Target, an mRNA interferase: MNEIFVRGNIYLANLNPSRGAEVGKVRPVLVIQSNKLNEINYSTVNILPLTTALMNDEFLRLRVVKRNKLSHDSDVLCTQFRALDIGKFTSSAIATLNADEMQQIEQKIEWILGFND

Starting binder, an antibody Fv: VH: EVQLVESGGGLVQPGGSLRLSCAASGFTLGDYDMNWVRQAPGKGLEWVGEIEVAMDIITTHYAESVKGRFTISRDDSKNSLYLQMNSLKTEDTAVYYCARLVGIKTSGGHVYNYFDPWGQGTTVTVSS VL: DIVMTQTPLSLSVTPGQPASISCKSSQSVSEFGEFDRLNWVLQKPGQSPQRLIYEVSNRASGVPDRFSGSGSGTDFTLKISRVEAEDVGVYYCMQILYHSTFGQGTKLEIK

Backbone model:
């Protein structure tokens, strides 16, 4: 339909179960999957969630200073990788990570998944 | 129908501890952000803290006036929210409310949140 | 923390007359330059707080159309076009952009 997801962009999504008309609060998520997957509109999108509960952790988190429409400094939770149904996204892109930030995310994912073992 | 019922209030001396409970019915408490709000006698509403839920990520946040002394938790098997209050001060005397953060989804897919429901409140009195 | 400041703190209004309450935030409560995360809550005498207006101007279910909200950014207003006896209570603005904080409250009384 309307939104083409881009690797490295942050979107808002509903991460909690929804029942009927009542919903929880939406959260920012980073799209981490290849743009080749984004172009073919898979029914799910691989993401890392963000949190404003900041913690200094150079191995498992990346600090993202507030920018564009991301209203608060946030940490990307690199251990919380998951596929999210495309219908859970509630916004267009609200912010973007630069190439250096994405490289750091990728290095943290490699470490977390044991690519260096 | 959704409901929140607080309990556990009472009289306690300065420096003491008290644990408040908030029992939810009509919804699954663990699916929503939950909040504690208090109201000192003759005063306005003061946000105390929250427990946020995003998937399996649970975080808590507290007003500066209670940080380090109060702890919010929940027990999903009892569908209940708790406020553990330690090192109580006379200025903690208040009616304590729990409240659910819930929203309505707009036609554009955005979510507008508000507190609903609120509990009836439970009274905590901290005095010598 | 985002500080919410209400004026006036007390109103005494003749029935049928309008009332207006101002709420100012210490910093913008706008998200995405478009959505102001500002709510109004009413506490009637002897009752728990209840939702009144969400997202600046949207009336909660059951709220009469004599209540209206407006504003953006840091400046918000709640208006009651014709005050009735049932409107007595304390009105709070609150933000939910970053945690939650309340204004001091405005007590509405009938003259």
């Amino acid at each position: 339909m309307n939104e083409i997801f881009v690797r490295g962009n942050i979107y808002l999504a509903n991460l909690n179960p929804s029942r009927g008309a009542e919903v929880g609060k939406v959260r920012p998520v980073l799209v981490i999957q290849s743009n080749k997957l984004n172009e073919i509109n898979y029914s799910t999108v691989n993401i890392l969630p963000l949190t404003t509960a900041l913690m200094n952790d150079e191995f498992l988190r990346l600090r993202v200073v507030k920018r564009n429409k991301l209203s608060h400094d946030s940490d990307v939770l690199c251990t919380q990788f998951r596929a999210l149904d495309i219908g859970k996204f509630t916004s267009s892109a609200i912010a973007t990570l630069n190439a250096d930030e994405m490289q750091q995310i990728e290095q943290k994912i490699e470490w977390i998944l044991g690519f260096n073992d | 129908e959704v409901q929140l019922v607080e309990s556990g209030g009472g009289l306690v001396q300065p420096g003491g501890s008290l644990r408040l409970s908030c029992a939810a019915s009509g919804f699954t408490l663990g699916d929503y952000d939950m909040n504690w709000v208090r109201q000192a006698p003759g005063k306005g509403l003061e946000w105390v803290g929250e427990i946020e839920v995003a998937m399996d990520i649970i975080t808590t946040h507290y007003a500066e006036s209670v940080k380090g002394r109060f702890t919010i938790s929940r027990d999903d098997s009892k569908n209940s929210l708790y406020l553990q209050m330690n090192s109580l001060k006379t200025e903690d005397t208040a009616v304590y409310y729990c409240a659910r953060l819930v929203g309505i989804k707009t036609s554009g897919g955005h979510v507008y949140n508000y507190f609903d429901p609120w509990g009836q409140g439970t009274t905590v009195t901290v005095s010598s | 923390d985002i500080v919410m400041t209400q004026t006036p703190l007390s109103l005494s209004v003749t029935p049928g007359q309008p009332a207006s309450i101002s709420c100012k935030s210490s910093q913008s409560v706008s998200e995405f330059g478009e959505f102001d995360r500002l709510n109004w809550v009413l506490q009637k005498p002897g009752q728990s707080p209840q939702r009144l207006i969400y997202e600046v101007s949207n009336r909660a279910s059951g709220v009469p159309d004599r209540f209206s909200g407006s504003g953006s950014g840091t400046d918000f207003t709640l208006k009651i076009s014709r005050v009735e006896a049932e409107d007595v209570g304390v009105y709070y603005c609150m933000q939910i952009l970053y945690h939650s904080t309340f204004g001091q409250g405005t007590k509405l009384e009938i003259k």

Binder residues carry the prefix H: (heavy chain) or L: (light chain), and unprefixed residues belong to the target. Numbering is sequential along each chain. All structures and binding effects described here were predicted, not measured.

In the starting model, CDR-H3 lay along the target loop from Glu22 to Val26. CDR-H1 and CDR-H2 met the Leu15–Pro17 loop and formed salt bridges with two strand residues, Arg27 and Arg82. The light chain touched Leu12, Lys69, His72 and Ile94. Each trial was compared with the baseline, meaning the best design up to that point.

## Trial 1: H:Met55→Glu

Computed binding was essentially unaltered by H:Met55→Glu, so the baseline stayed. In CDR-H2, methionine had rested against Leu15 and Arg82 and made a backbone hydrogen bond to Asn16. Glutamate kept the Leu15 contact and bonded to that residue backbone to backbone, but formed no salt bridge with Arg82. The losses and gains may have cancelled out.

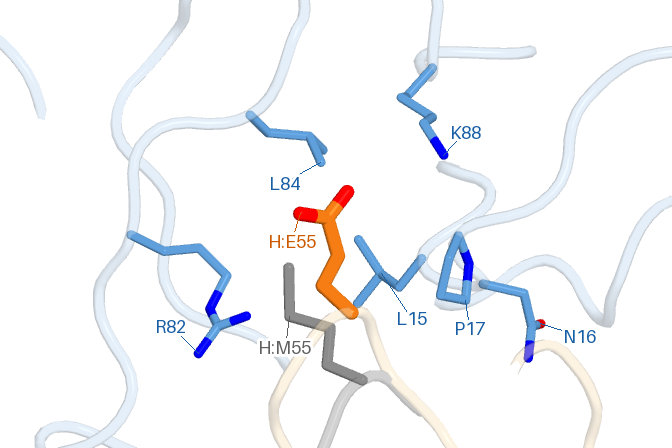
H:Met55→Glu, with the old side chain gray, the new one orange, and target residues including Leu15, Asn16 and Arg82 blue. Throughout, dashed lines are the polar contacts of just the one model drawn; the text counts only contacts that most of the models share.

## Trial 2: H:Leu101→Glu

The change was H:Leu101→Glu, and the predicted outcome was a decline in binding. This CDR-H3 leucine had packed against Lys25. Although glutamate could in principle pair with lysine, the variant could not be placed reliably on the target and was dropped. Nonpolar contact with the lysine's hydrocarbon stem may matter more here than an opposite charge.

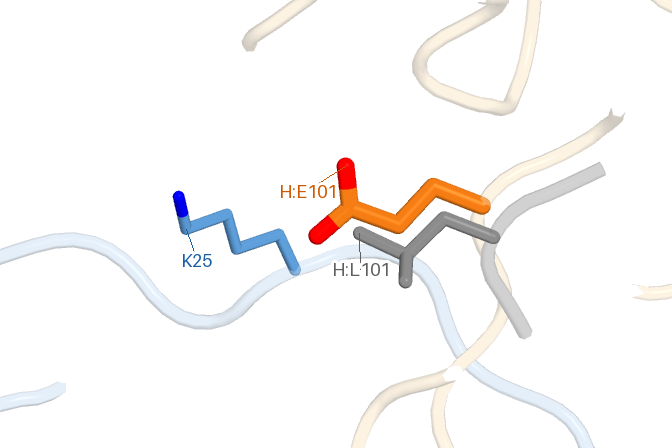
H:Leu101→Glu beside target Lys25.

## Trial 3: H:Val53→Leu

H:Val53→Leu was a loss for predicted binding and was not kept. The CDR-H2 valine had made a backbone hydrogen bond to Asn16. Leucine yielded no dependable model of the complex, leaving the cause unclear.

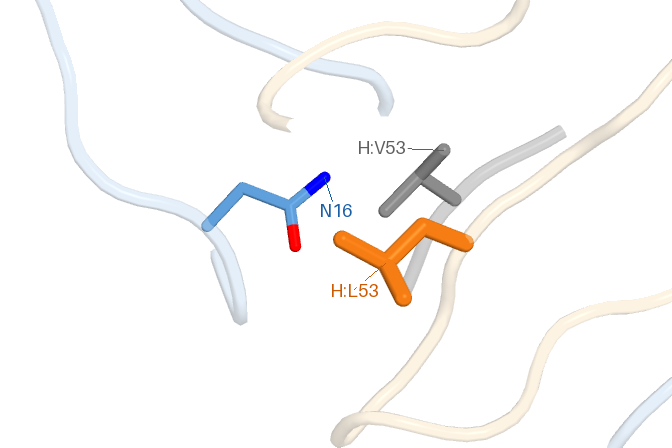
H:Val53→Leu near target Asn16.

## Trial 4: H:Gly103→Ile

The binder with H:Gly103→Ile fell far short of the baseline in predicted binding and was discarded. This CDR-H3 glycine had shared a main-chain hydrogen bond with Val23, and the variant had no trustworthy pose. Such a close approach of two backbones probably leaves little room for a branched side chain.

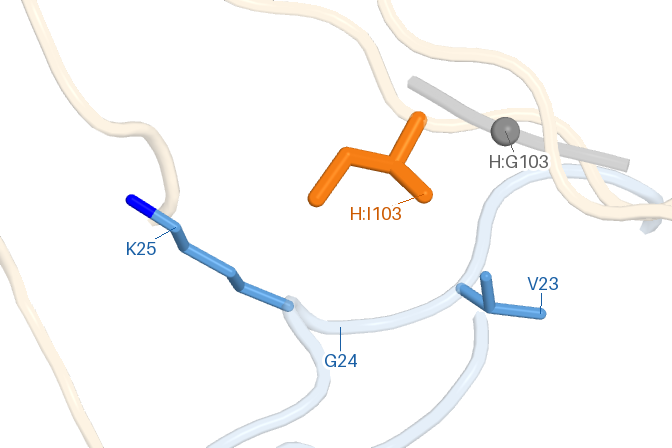
H:Gly103→Ile with target Val23, Gly24 and Lys25.

## Trial 5: H:Asn113→Arg

Introduced into CDR-H3, H:Asn113→Arg severely compromised the predicted affinity and was rejected. Asparagine had sat against Lys25. A longer, positively charged residue might crowd or repel that lysine, though the model was too uncertain to show it.

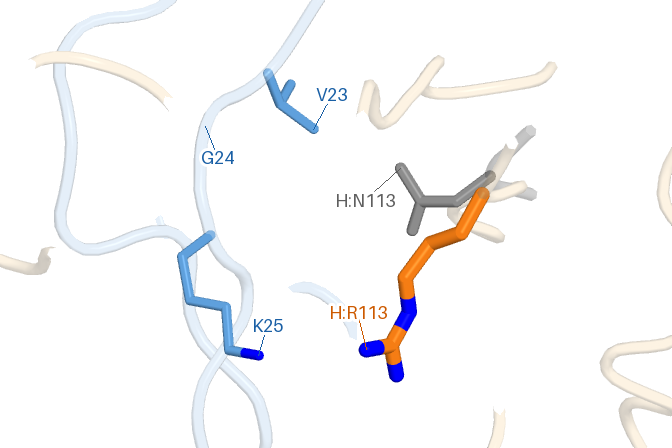
H:Asn113→Arg alongside target residues Val23 to Lys25.

## Trial 6: H:Arg100→His and H:Val102→Phe

For H:Arg100→His with H:Val102→Phe, computed binding was far weaker, and neither was kept. Both CDR-H3 residues had engaged Glu22, arginine through a salt bridge and valine through packing. Histidine is shorter than arginine and mostly neutral, while phenylalanine needs more room than valine. Either could have hurt, and no reliable pose emerged to suggest which.

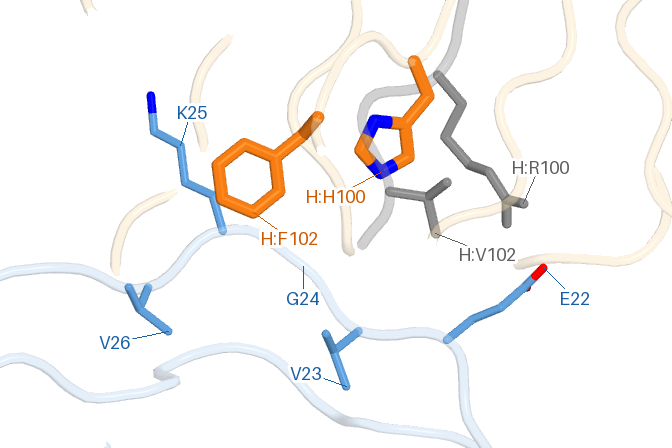
H:Arg100→His and H:Val102→Phe laid onto the baseline's pose, with target residues Glu22 to Val26.

## Trial 7: H:Val53→Tyr

H:Val53→Tyr was made, and predicted binding came out about the same, leaving the baseline in place. The backbone hydrogen bond to Asn16 survived, and elsewhere L:Phe32 picked up a contact with Pro28. Since the larger tyrosine was tolerated, size alone seems unlikely to explain the leucine result.

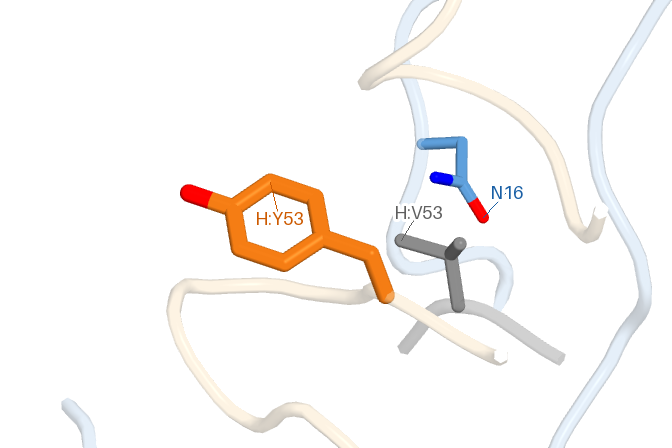
H:Val53→Tyr near target Asn16.

## Trial 8: H:Asp31→Glu and H:Val53→Leu

Combining H:Asp31→Glu with H:Val53→Leu was a loss for modelled binding, and the pair was set aside. Both original residues had made backbone hydrogen bonds to Asn16, and the CDR-H1 aspartate had also touched Pro17. The variant's placement was uncertain. Leucine had already been unfavorable alone, so this said little about the glutamate.

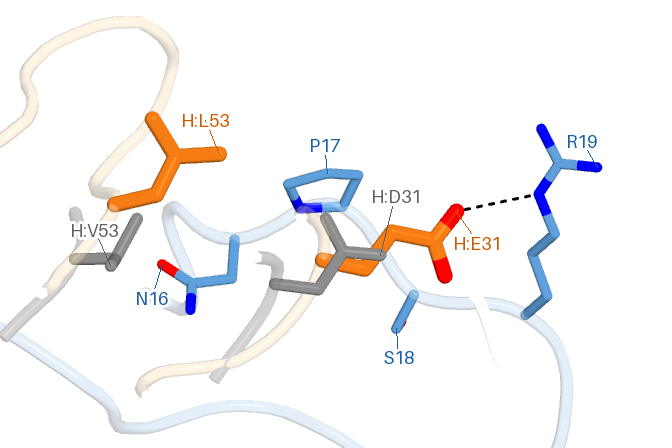
H:Asp31→Glu and H:Val53→Leu with target residues Asn16 to Arg19.

## Trial 9: H:Glu52→His

The binder with H:Glu52→His was predicted to underperform the baseline by a wide margin and was dropped. This CDR-H2 glutamate had only grazed Lys25 and Arg27, yet replacing it left no convincing pose. Charges attract without tight packing, so an acid near those two basic residues probably contributed more than its light contacts suggested.

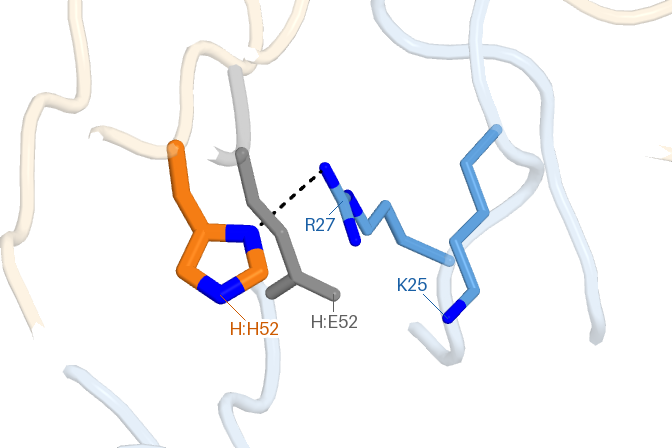
H:Glu52→His with target Lys25 and Arg27.

## Trial 10: H:Val53→Tyr and H:Met55→Val

Introduced together, H:Val53→Tyr and H:Met55→Val roughly conserved the predicted affinity, and the baseline stood. Tyrosine lay against Leu15, Asn16 and Pro17, with a backbone hydrogen bond to Arg27. The new valine touched Gln80 and Arg82, where methionine had touched Leu15 and Arg82. Both positions lost their hydrogen bonds to Asn16, and H:Ile57 lost contact with Pro49. CDR-H2 apparently traded one set of contacts for another of similar worth.

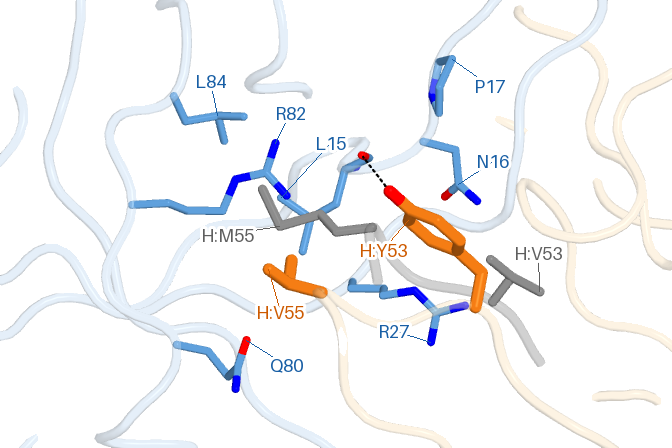
H:Val53→Tyr and H:Met55→Val among target residues including Leu15, Asn16, Arg27, Gln80 and Arg82.

## Trial 11: H:Met55→Gly

Computed binding was tighter with H:Met55→Gly, and this variant became the baseline. Glycine gave up the packing against Leu15 and Arg82 but kept the backbone hydrogen bond to Asn16, while L:Phe32 gained contact with Pro28. That contact had also appeared in trial 7 without benefit, so it is a weak explanation. Since the glutamate and valine variants had only matched methionine, glycine's backbone freedom or lack of bulk may have let the loop settle better.

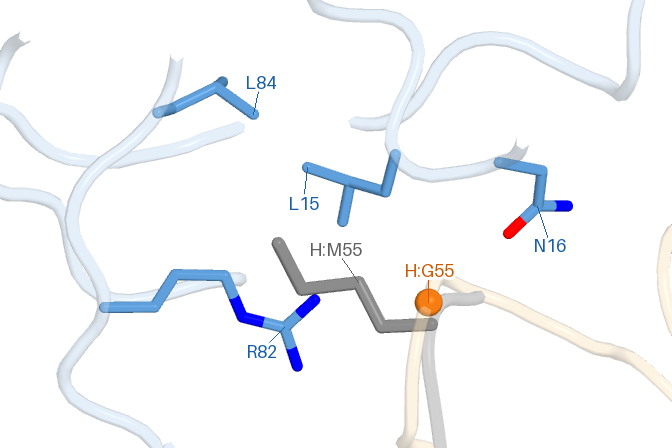
H:Met55→Gly with target Leu15, Asn16, Arg82 and Leu84.

## Trial 12: L:Ser30→Leu

The change was L:Ser30→Leu in CDR-L1, and the result was an improvement in predicted binding that was carried forward. Serine and leucine both only brushed Ser71, and the new contact was on the other chain, between H:Ile104 and Glu22. The local contacts did not explain the gain.

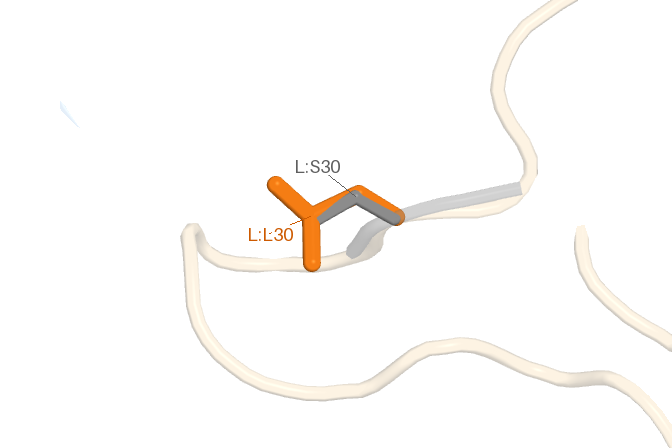
L:Ser30→Leu, with no target residue close enough to be drawn.

## Trial 13: L:Leu97→Arg and L:Tyr98→Trp

L:Leu97→Arg with L:Tyr98→Trp was a gain for predicted binding, and both CDR-L3 changes joined the baseline. Arginine kept leucine's packing against His72 and added a backbone hydrogen bond to it. Tyrosine by then had no consistent target contact, whereas tryptophan reached both Thr52 and His72, plausibly thanks to its broader ring system.

Elsewhere, H:Glu52 formed a salt bridge with Lys25 and H:Tyr32 met Val23, while H:Ile104 left Glu22. Neither change was tested alone, so the credit belongs to the pair.

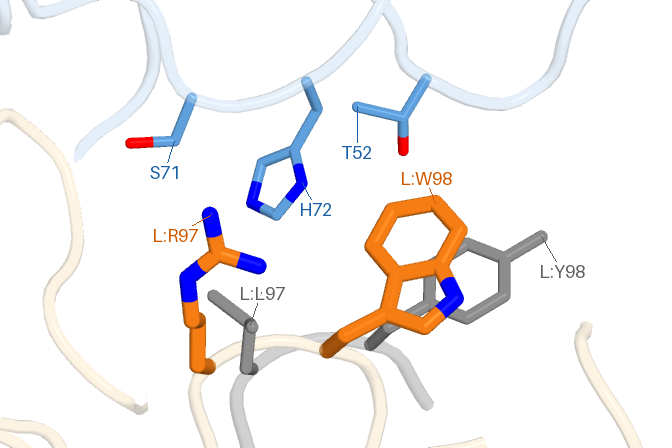
L:Leu97→Arg and L:Tyr98→Trp with target Thr52, Ser71 and His72.

## Trial 14: H:Gly103→Phe

The binder with H:Gly103→Phe trailed far behind the baseline in predicted binding, so glycine stayed. Phenylalanine preserved the main-chain bond with Val23 and pressed against Val23, Gly24 and Lys25. Glu22 gained a hydrogen bond from H:Tyr32 and contact with H:Ile104, and H:Asp33 formed a salt bridge with Lys25.

However, CDR-H1 lost the backbone hydrogen bonds from H:Gly26 to Arg19 and from H:Asp31 to Asn16, along with the H:Tyr32 contact with Val23. As with isoleucine, bulk here probably disturbed the fit, at a cost the added contacts did not repay.

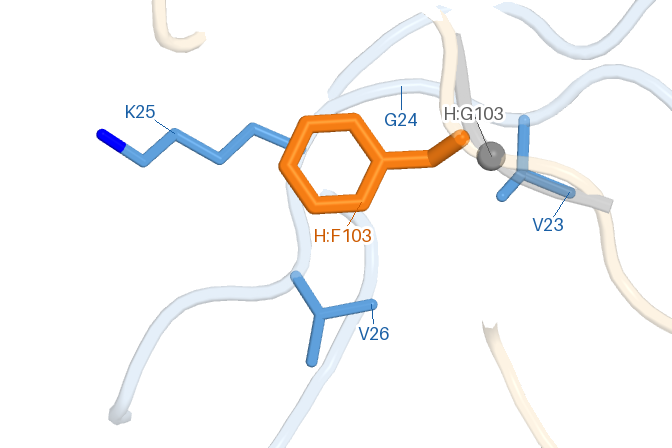
H:Gly103→Phe alongside target residues Val23 to Val26.

## The best design and what the target favors

The best design came from trial 13: VH: EVQLVESGGGLVQPGGSLRLSCAASGFTLGDYDMNWVRQAPGKGLEWVGEIEVAGDIITTHYAESVKGRFTISRDDSKNSLYLQMNSLKTEDTAVYYCARLVGIKTSGGHVYNYFDPWGQGTTVTVSS VL: DIVMTQTPLSLSVTPGQPASISCKSSQSVLEFGEFDRLNWVLQKPGQSPQRLIYEVSNRASGVPDRFSGSGSGTDFTLKISRVEAEDVGVYYCMQIRWHSTFGQGTKLEIK

It carried H:Met55→Gly, L:Ser30→Leu, L:Leu97→Arg and L:Tyr98→Trp. It was predicted to bind far better than the starting Fv, and its interface was modelled with confidence.

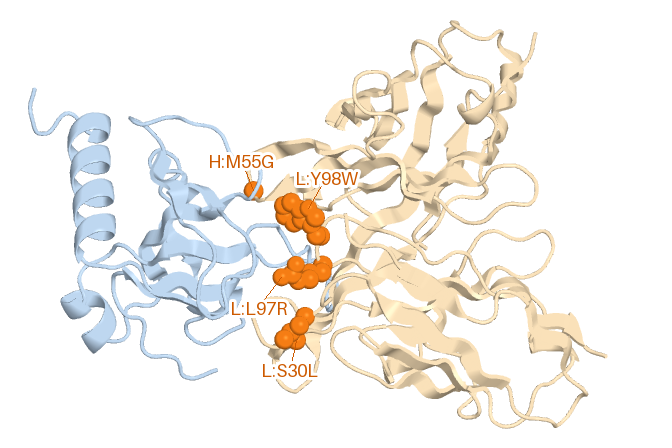
The whole final complex, with the target pale blue, the binder pale orange and the side chains that differ from the start as orange spheres.

The predictions favored a close, charge-matched fit along the target's Glu22–Arg27 stretch. That meant glycine at H:103 against the Val23 backbone, nonpolar H:Leu101 against Lys25, acidic H:Glu52 pairing with Lys25 and Arg27, and H:Arg100 with compact H:Val102 at Glu22. Around Asn16, they favored backbone hydrogen bonds from H:Asp31, H:Val53 and H:Gly55, with tyrosine tolerated at H:53. On the light chain, they favored leucine at L:30 and the L:Arg97 and L:Trp98 pair at His72.

The final interface also included the H:Asp33 salt bridge with Arg27 and hydrophobic packing by H:Ile57, H:Val111 and L:Phe32, though no trial tested those positions.

The predictions argued most strongly against bulk at H:103, arginine at H:113, histidine at H:52, and histidine at H:100 combined with phenylalanine at H:102. Glutamate at H:101 and leucine at H:53 carried smaller but clear predicted costs.